# Reading the interface between a minibinder and a cold shock protein

The binder covers a patch of β-strands and adjoining loops on a CspA-family cold shock protein from Tardiphaga, a surface where aromatic side chains lie among small and polar ones. It is a 77-residue minibinder that meets this patch with two helices. All structures and binding changes described here are computational predictions rather than experimental observations.

Target sequence: MSDNLTNDGTVFIDGIQAGPVFYWLTLVEETGSVIAEGCISASEELMLRIAASEQVKLQLDEGPTFSLEIEGGASGTRWIRLSKL

Starting binder: SFNTEGDTPSETVMKMLGIFFRRVVYMLKEKGNVRDAKSFIKWLKRLLKMHQNEPEPSQEVIDFIIYMIDELERLLQ

Predicted structure:
């Protein structure tokens, strides 16, 4: 059974829609609030804004929204973690 | 080690992608996880298109993404 989610998503910075990303995420066992980790890609400009911000949320496709934290990567290609709000 | 101090942005991206690529290949070969391999290919193809449109695309990164796509497609045959 697949445990990956791959689709377009929408990033919100400080509650304001900032732009689209494309994600490849693996659901993780819930220990605390973390629900997924994986990769996102976006334009370098958008990713710079994401990386410079403290209040970043990702809405998966037309689904739920989670807190987004960058864990690694560079430029428009980042390793991320999603957490419950 | 996956992190090397002093890496360029391109080297950092390639090391990160390599981590996920090796996981996907392992799951495909050992667990038959075809769906994860296909979804990673889909994501990589989108990443390739986006990276090629960057102001300063990296040929190293382009070549590595193509290599990963080709290798996964070969393994799926």
């Amino acid at each position: 059974m697949s445990d990956n989610l791959t689709n377009d998503g929408t990033v919100f910075i400080d509650g304001i829609q900032a732009g689209p990303v494309f994600y490849w995420l693996t659901l993780v066992e819930e220990t605390g609030s973390v629900i997924a980790e994986g990769c996102i890609s976006a334009s370098e400009e958008l990713m710079l804004r994401i990386a410079a911000s403290e209040q970043v949320k990702l809405q998966l496709d037309e689904g739920p929204t989670f807190s987004l934290e960058i864990e690694g990567g560079a430029s428009g290609t980042r390793w991320i973690r999603l957490s419950k709000l | 080690s996956f992190n090397t101090e002093g890496d360029t942005p391109s080297e950092t991206v390639m090391k990160m992608l390599g981590i996920f690529f090796r996981r996907v290949v392992y799951m495909l070969k050992e667990k038959g996880n075809v769906r994860d391999a296909k979804s990673f290919i889909k994501w990589l193809k989108r990443l390739l298109k986006m990276h090629q449109n960057e102001p300063e695309p990296s040929q190293e990164v382009i070549d590595f993404i193509i290599y990963m796509i080709d290798e996964l497609e070969r393994l799926l045959q």

Each variant is made from the incumbent, the best design so far, and compared with it. Residues belong to the binder unless marked as the target's.

## 1. R46→K + E54→S

Q: How does R46→K in helix 2 fare together with E54→S in a loop?

A: The variant ranks worse. K46 keeps the arginine's salt bridge to target D8 and its packing against target F22, although K42 loses contact with that ring. S54 removes a negative charge near target E44 but also gives up packing against it. Lost packing may outweigh the relief of repulsion, though neither replacement is tested alone.

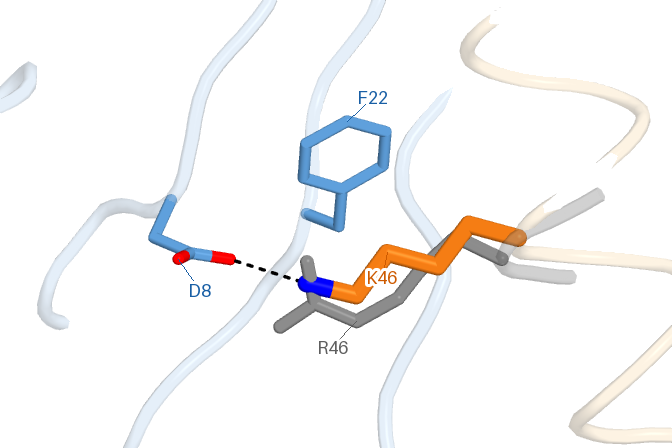
R46→K beside target D8 and F22, with the old side chain gray, the new one orange and target residues blue. Dashes in these pictures mark polar contacts in a single prediction; the discussion ignores those that don't recur across predictions.

## 2. S39→F + W43→L

Q: What follows from S39→F + W43→L, both in helix 2?

A: The predicted effect is strongly negative. In the incumbent, S39 hydrogen-bonds to target W24, while W43 bonds to the backbone of target F22 and lies against target F22, Y23, W24, C39 and I40. The variant cannot be placed reliably on the target, plausibly because neither new side chain can form those bonds and leucine covers less surface than tryptophan.

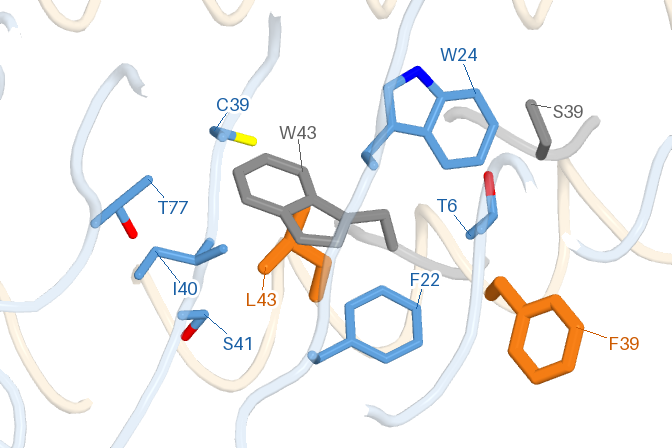
W43→L and S39→F among target residues including F22, W24, C39 and I40.

## 3. F20→Y

Q: What does F20→Y, which adds a hydroxyl to a ring in helix 1, do?

A: It is predicted to destabilize the complex. Y20 still touches target W24, C39 and W79 but loses target G38, and the salt bridge from R23 to target E37 disappears. A polar hydroxyl may be awkward to accommodate in this largely nonpolar spot.

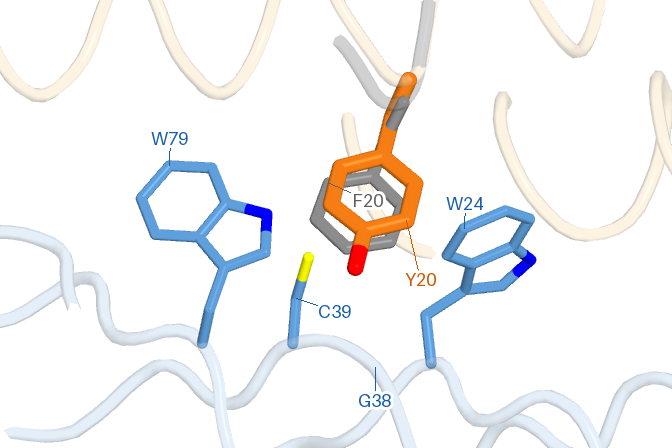
F20→Y with target W24, G38, C39 and W79.

## 4. V13→I

Q: Where does V13→I in helix 1 rank?

A: It ranks worse than the incumbent. Isoleucine meets target A74 and T77 just as valine does, so the contacts do not explain the decline.

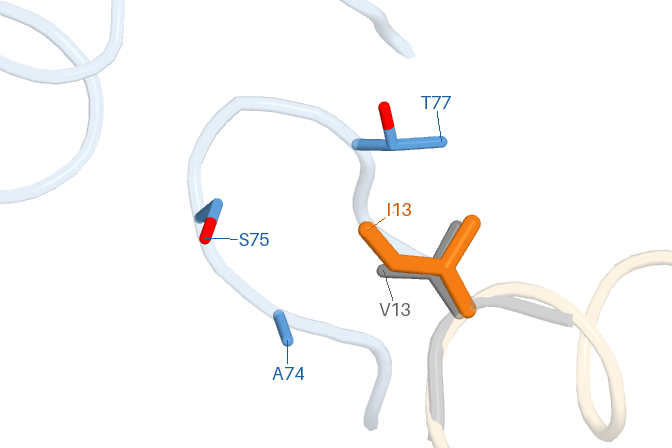
V13→I next to target A74, S75 and T77.

## 5. P9→V + F20→Q

Q: What is the effect of P9→V + F20→Q in helix 1?

A: The pair is predicted to destabilize the complex greatly. V9 rests against target A74, which proline only grazes. Q20 retains target W24 and W79 but loses target G38 and C39. Target W24 also loses its packing with V24 and its hydrogen bond with S39, and the R23 salt bridge goes. Placing a polar amide among aromatic rings is a likely cost, though P9→V may contribute.

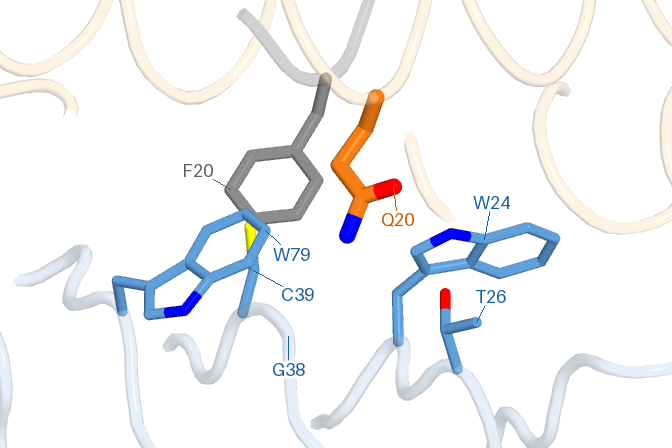
F20→Q with target W24, T26, G38, C39 and W79.

## 6. M16→H + W43→M

Q: How does the design respond to M16→H in helix 1 and W43→M in helix 2?

A: It ranks far worse, and no dependable bound arrangement emerges. The incumbent's M16 lies along target T77, R78 and W79, a fit that the more polar histidine may not reproduce. Methionine at 43 lacks tryptophan's broad ring and the NH that bonds to the target backbone. Either change could be responsible.

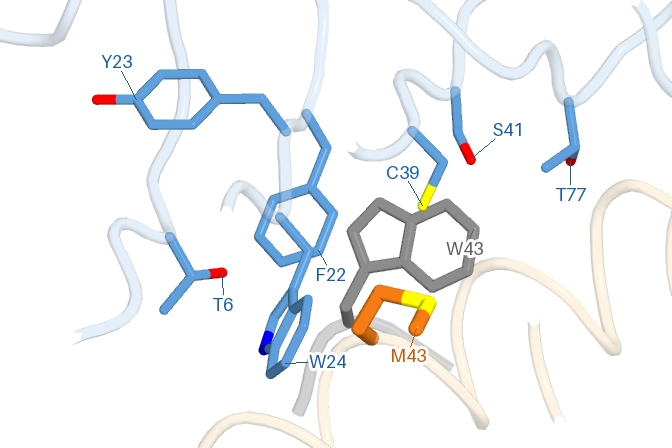
W43→M facing target residues including F22, Y23, W24 and C39.

## 7. K42→S + L47→A

Q: What happens when K42→S + L47→A shortens two side chains in helix 2?

A: The predicted effect is negative. K42 packs against target F22 and L47 against target T77, whereas S42 only brushes target F22 and A47 only brushes target S41. W43 and E54 gain contacts, but these apparently do not make up for the lost packing. The R23 salt bridge is also absent.

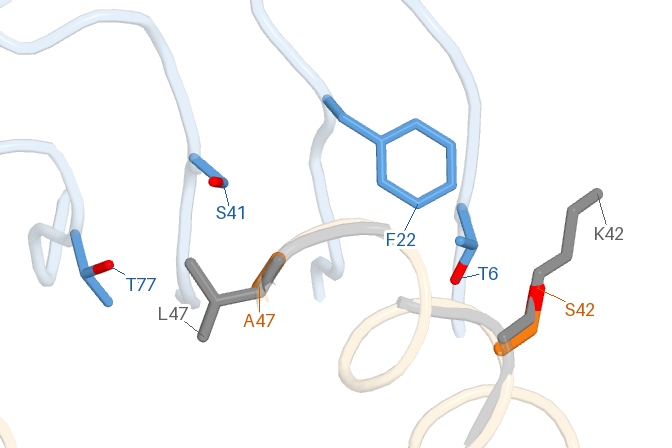
L47→A and K42→S with target T6, F22, S41 and T77.

## 8. S39→K + M50→Q

Q: How does S39→K + M50→Q in helix 2 compare with the incumbent?

A: This variant ranks worse. K39 trades the hydrogen bond to target W24 for one to the backbone of target N4, and leans on target T6 and W24. Where M50 packs against target S41 and A42, Q50 hydrogen-bonds to both. D36 switches its bond from target S2 to N4, while R23 and K42 lose contacts. The new hydrogen bonds may not repay the cost of taking polar groups out of water.

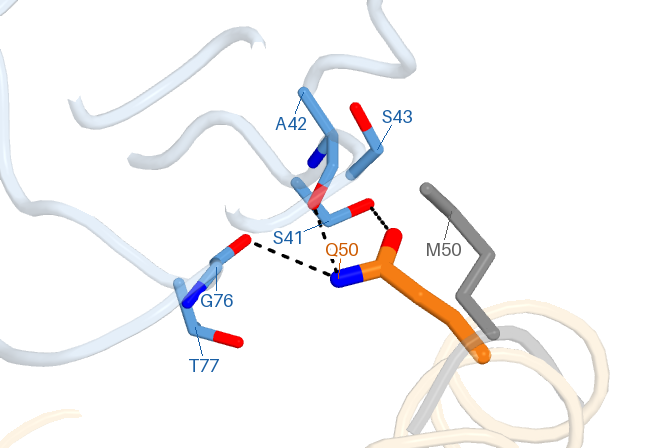
M50→Q near target S41, A42, S43, G76 and T77.

## 9. V13→I + V24→L

Q: What comes of enlarging two helix 1 valines through V13→I + V24→L?

A: The predicted effect is strongly negative. Position 13 still meets target A74 and T77, and position 24 still meets target W24, but W43 loses target I40 and R23 loses its salt bridge. Since V13→I alone costs less, leucine probably adds to the penalty, perhaps by nudging the helices out of position.

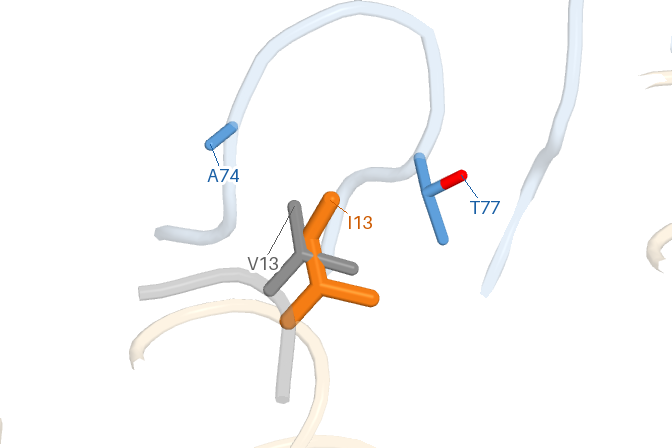
V13→I against target A74 and T77.

## 10. D36→L

Q: What does D36→L in helix 2 do?

A: It is predicted to stabilize the complex, and the variant becomes the incumbent. D36 hydrogen-bonds to target S2 but sits near the similarly charged target D3. L36 instead packs against target N4 and W24, and W43 gains contact with target T77. Less repulsion and more nonpolar cover for target W24 probably outweigh the lost bond.

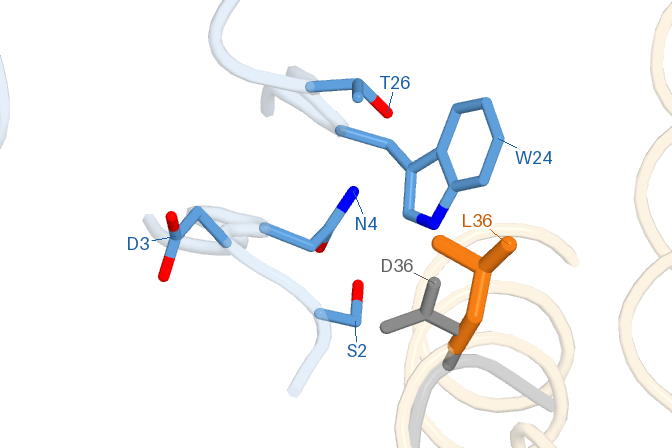
D36→L with target S2, D3, N4, W24 and T26.

## 11. P9→V + S39→D

Q: With L36 carried forward, how do P9→V in helix 1 and S39→D in helix 2 fare?

A: They rank far worse, leaving the binder's placement uncertain. In the incumbent, P9 skims target A74 and S75, while S39 hydrogen-bonds to target N4 and W24. Aspartate may bury a charge where a neutral hydroxyl fits. However, P9→V also appears in variant 5, so it may share the blame.

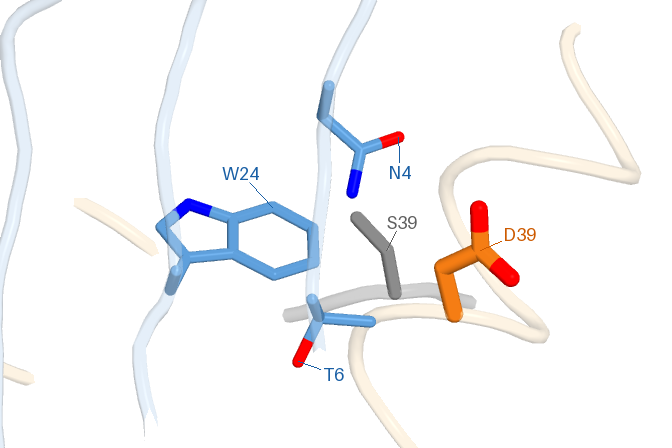
S39→D beside target N4, T6 and W24.

## 12. F40→K

Q: What is predicted for F40→K in helix 2?

A: The replacement is predicted to destabilize the complex severely. F40 sits against target W24, and with lysine there is no trustworthy model of the complex. Exchanging a nonpolar ring for a charge probably disrupts the hydrophobic cluster around that tryptophan.

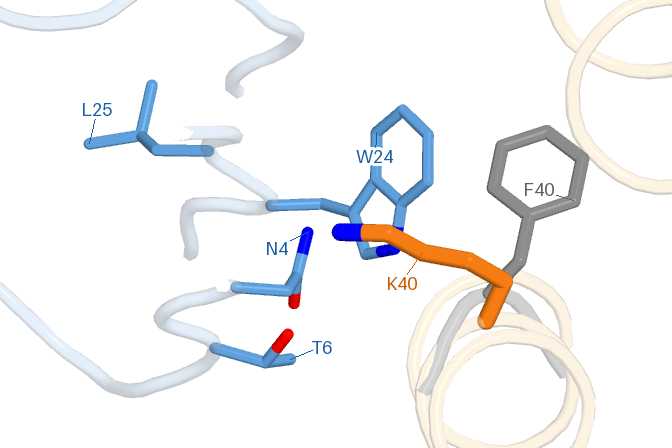
F40→K, superimposed on the earlier design's pose, with target N4, T6, W24 and L25.

## 13. F2→Q + F40→E

Q: How does F2→Q in the N-terminal loop perform with F40→E in helix 2?

A: The variant ranks far worse and has no reliable position on the target. It removes the rings that meet target W79 (F2) and target W24 (F40). Taken with variant 12, this suggests that position 40 tolerates neither charge, although the share due to F2→Q is unknown.

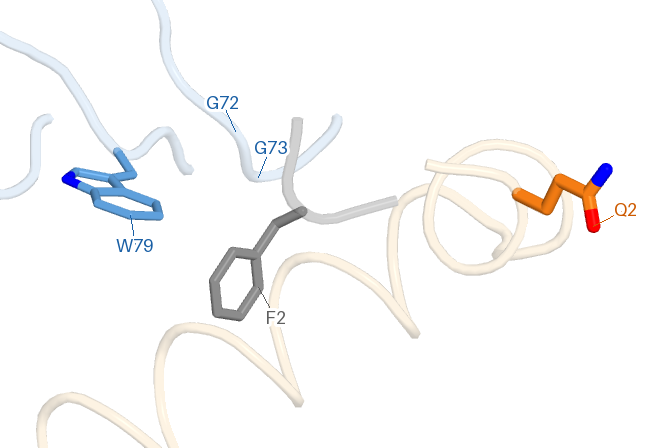
F2→Q, overlaid on the earlier design's pose, with target G72, G73 and W79.

## 14. F20→I + R46→H

Q: What results from F20→I in helix 1 combined with R46→H in helix 2?

A: The predicted effect is positive, and both replacements pass into the new incumbent. I20 keeps target W24 and W79 while releasing target G38 and C39. H46 stays against target F22 without the salt bridge to target D8. Meanwhile K42 gains target T6 and W43 gains target S41.

Unlike tyrosine or glutamine, isoleucine is wholly nonpolar, and its compact shape may let the helices settle closer, but neither replacement can be credited alone. The bridge from R23 to target E37 disappears here too, so its loss need not explain the earlier declines.

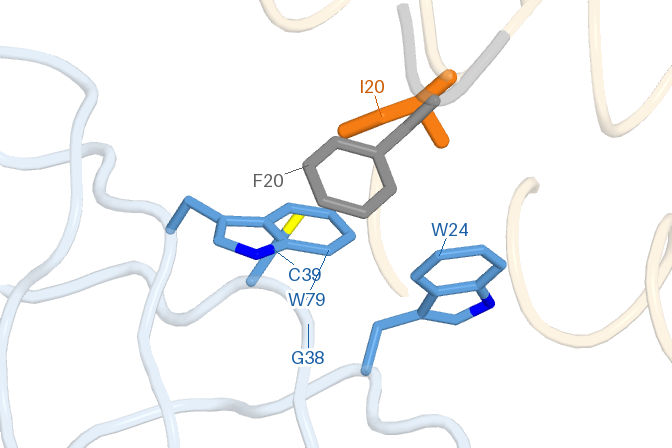
F20→I with target W24, G38, C39 and W79.

## 15. S1→Y

Q: What difference does S1→Y make at the binder's N-terminus?

A: The ranking is essentially unchanged, so the incumbent stays. S1 has no lasting contact with the target, whereas Y1 reaches target W79, and K42 loses target T6. The changes may cancel, or a contact from a mobile chain end may be worth little.

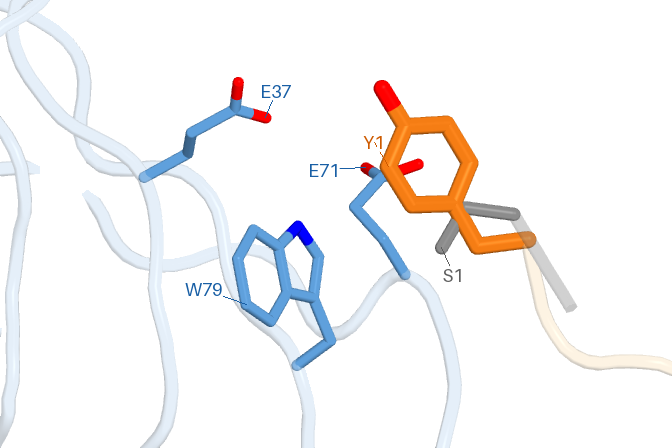
S1→Y near target E37, E71 and W79.

## 16. F40→A

Q: Where does F40→A in helix 2 rank?

A: It ranks far worse. Alanine still touches target W24, but V13 loses target T77, K42 loses target T6, and W43 loses its bond to the backbone of target F22. Because alanine adds no charge, the bulk of phenylalanine itself seems to support the surrounding interface.

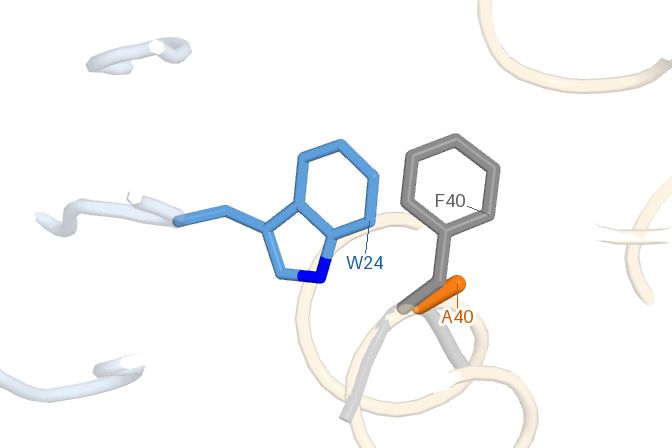
F40→A beside target W24.

## What this target wants from a binder

The best design carries F20→I + D36→L + R46→H. It ranks far better than the start, and its interface is predicted with confidence.

Final binder: SFNTEGDTPSETVMKMLGIIFRRVVYMLKEKGNVRLAKSFIKWLKHLLKMHQNEPEPSQEVIDFIIYMIDELERLLQ

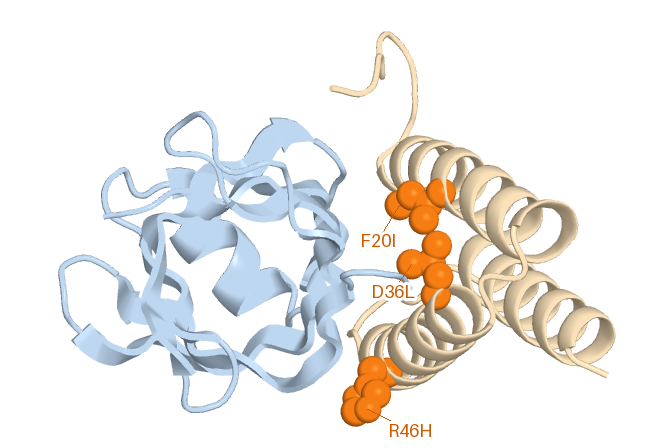
The whole final complex, with the target pale blue, the binder pale orange and side chains that differ from the start as orange spheres.

The predictions favor nonpolar cover for the target's aromatic residues. I20, V24, L36 and F40 surround target W24, while M16 and I20 meet target W79. Single replacements give the clearest support for a large ring at 40 and for leucine over aspartate at 36, near target D3.

Evidence from paired replacements favors tryptophan at 43, with its broad packing and backbone hydrogen bond, a small neutral hydrogen-bonding residue at 39, and a compact hydrophobic one at 20. K42 and H46 cover target F22, and L47 and M50 extend the packing to target T77, S41 and A42.

The predictions argue against charge or a tiny side chain at 40, polar groups at 20, and extra bulk at 13 and probably 24. Salt bridges to target D8 and E37 appear dispensable when the packing fits well.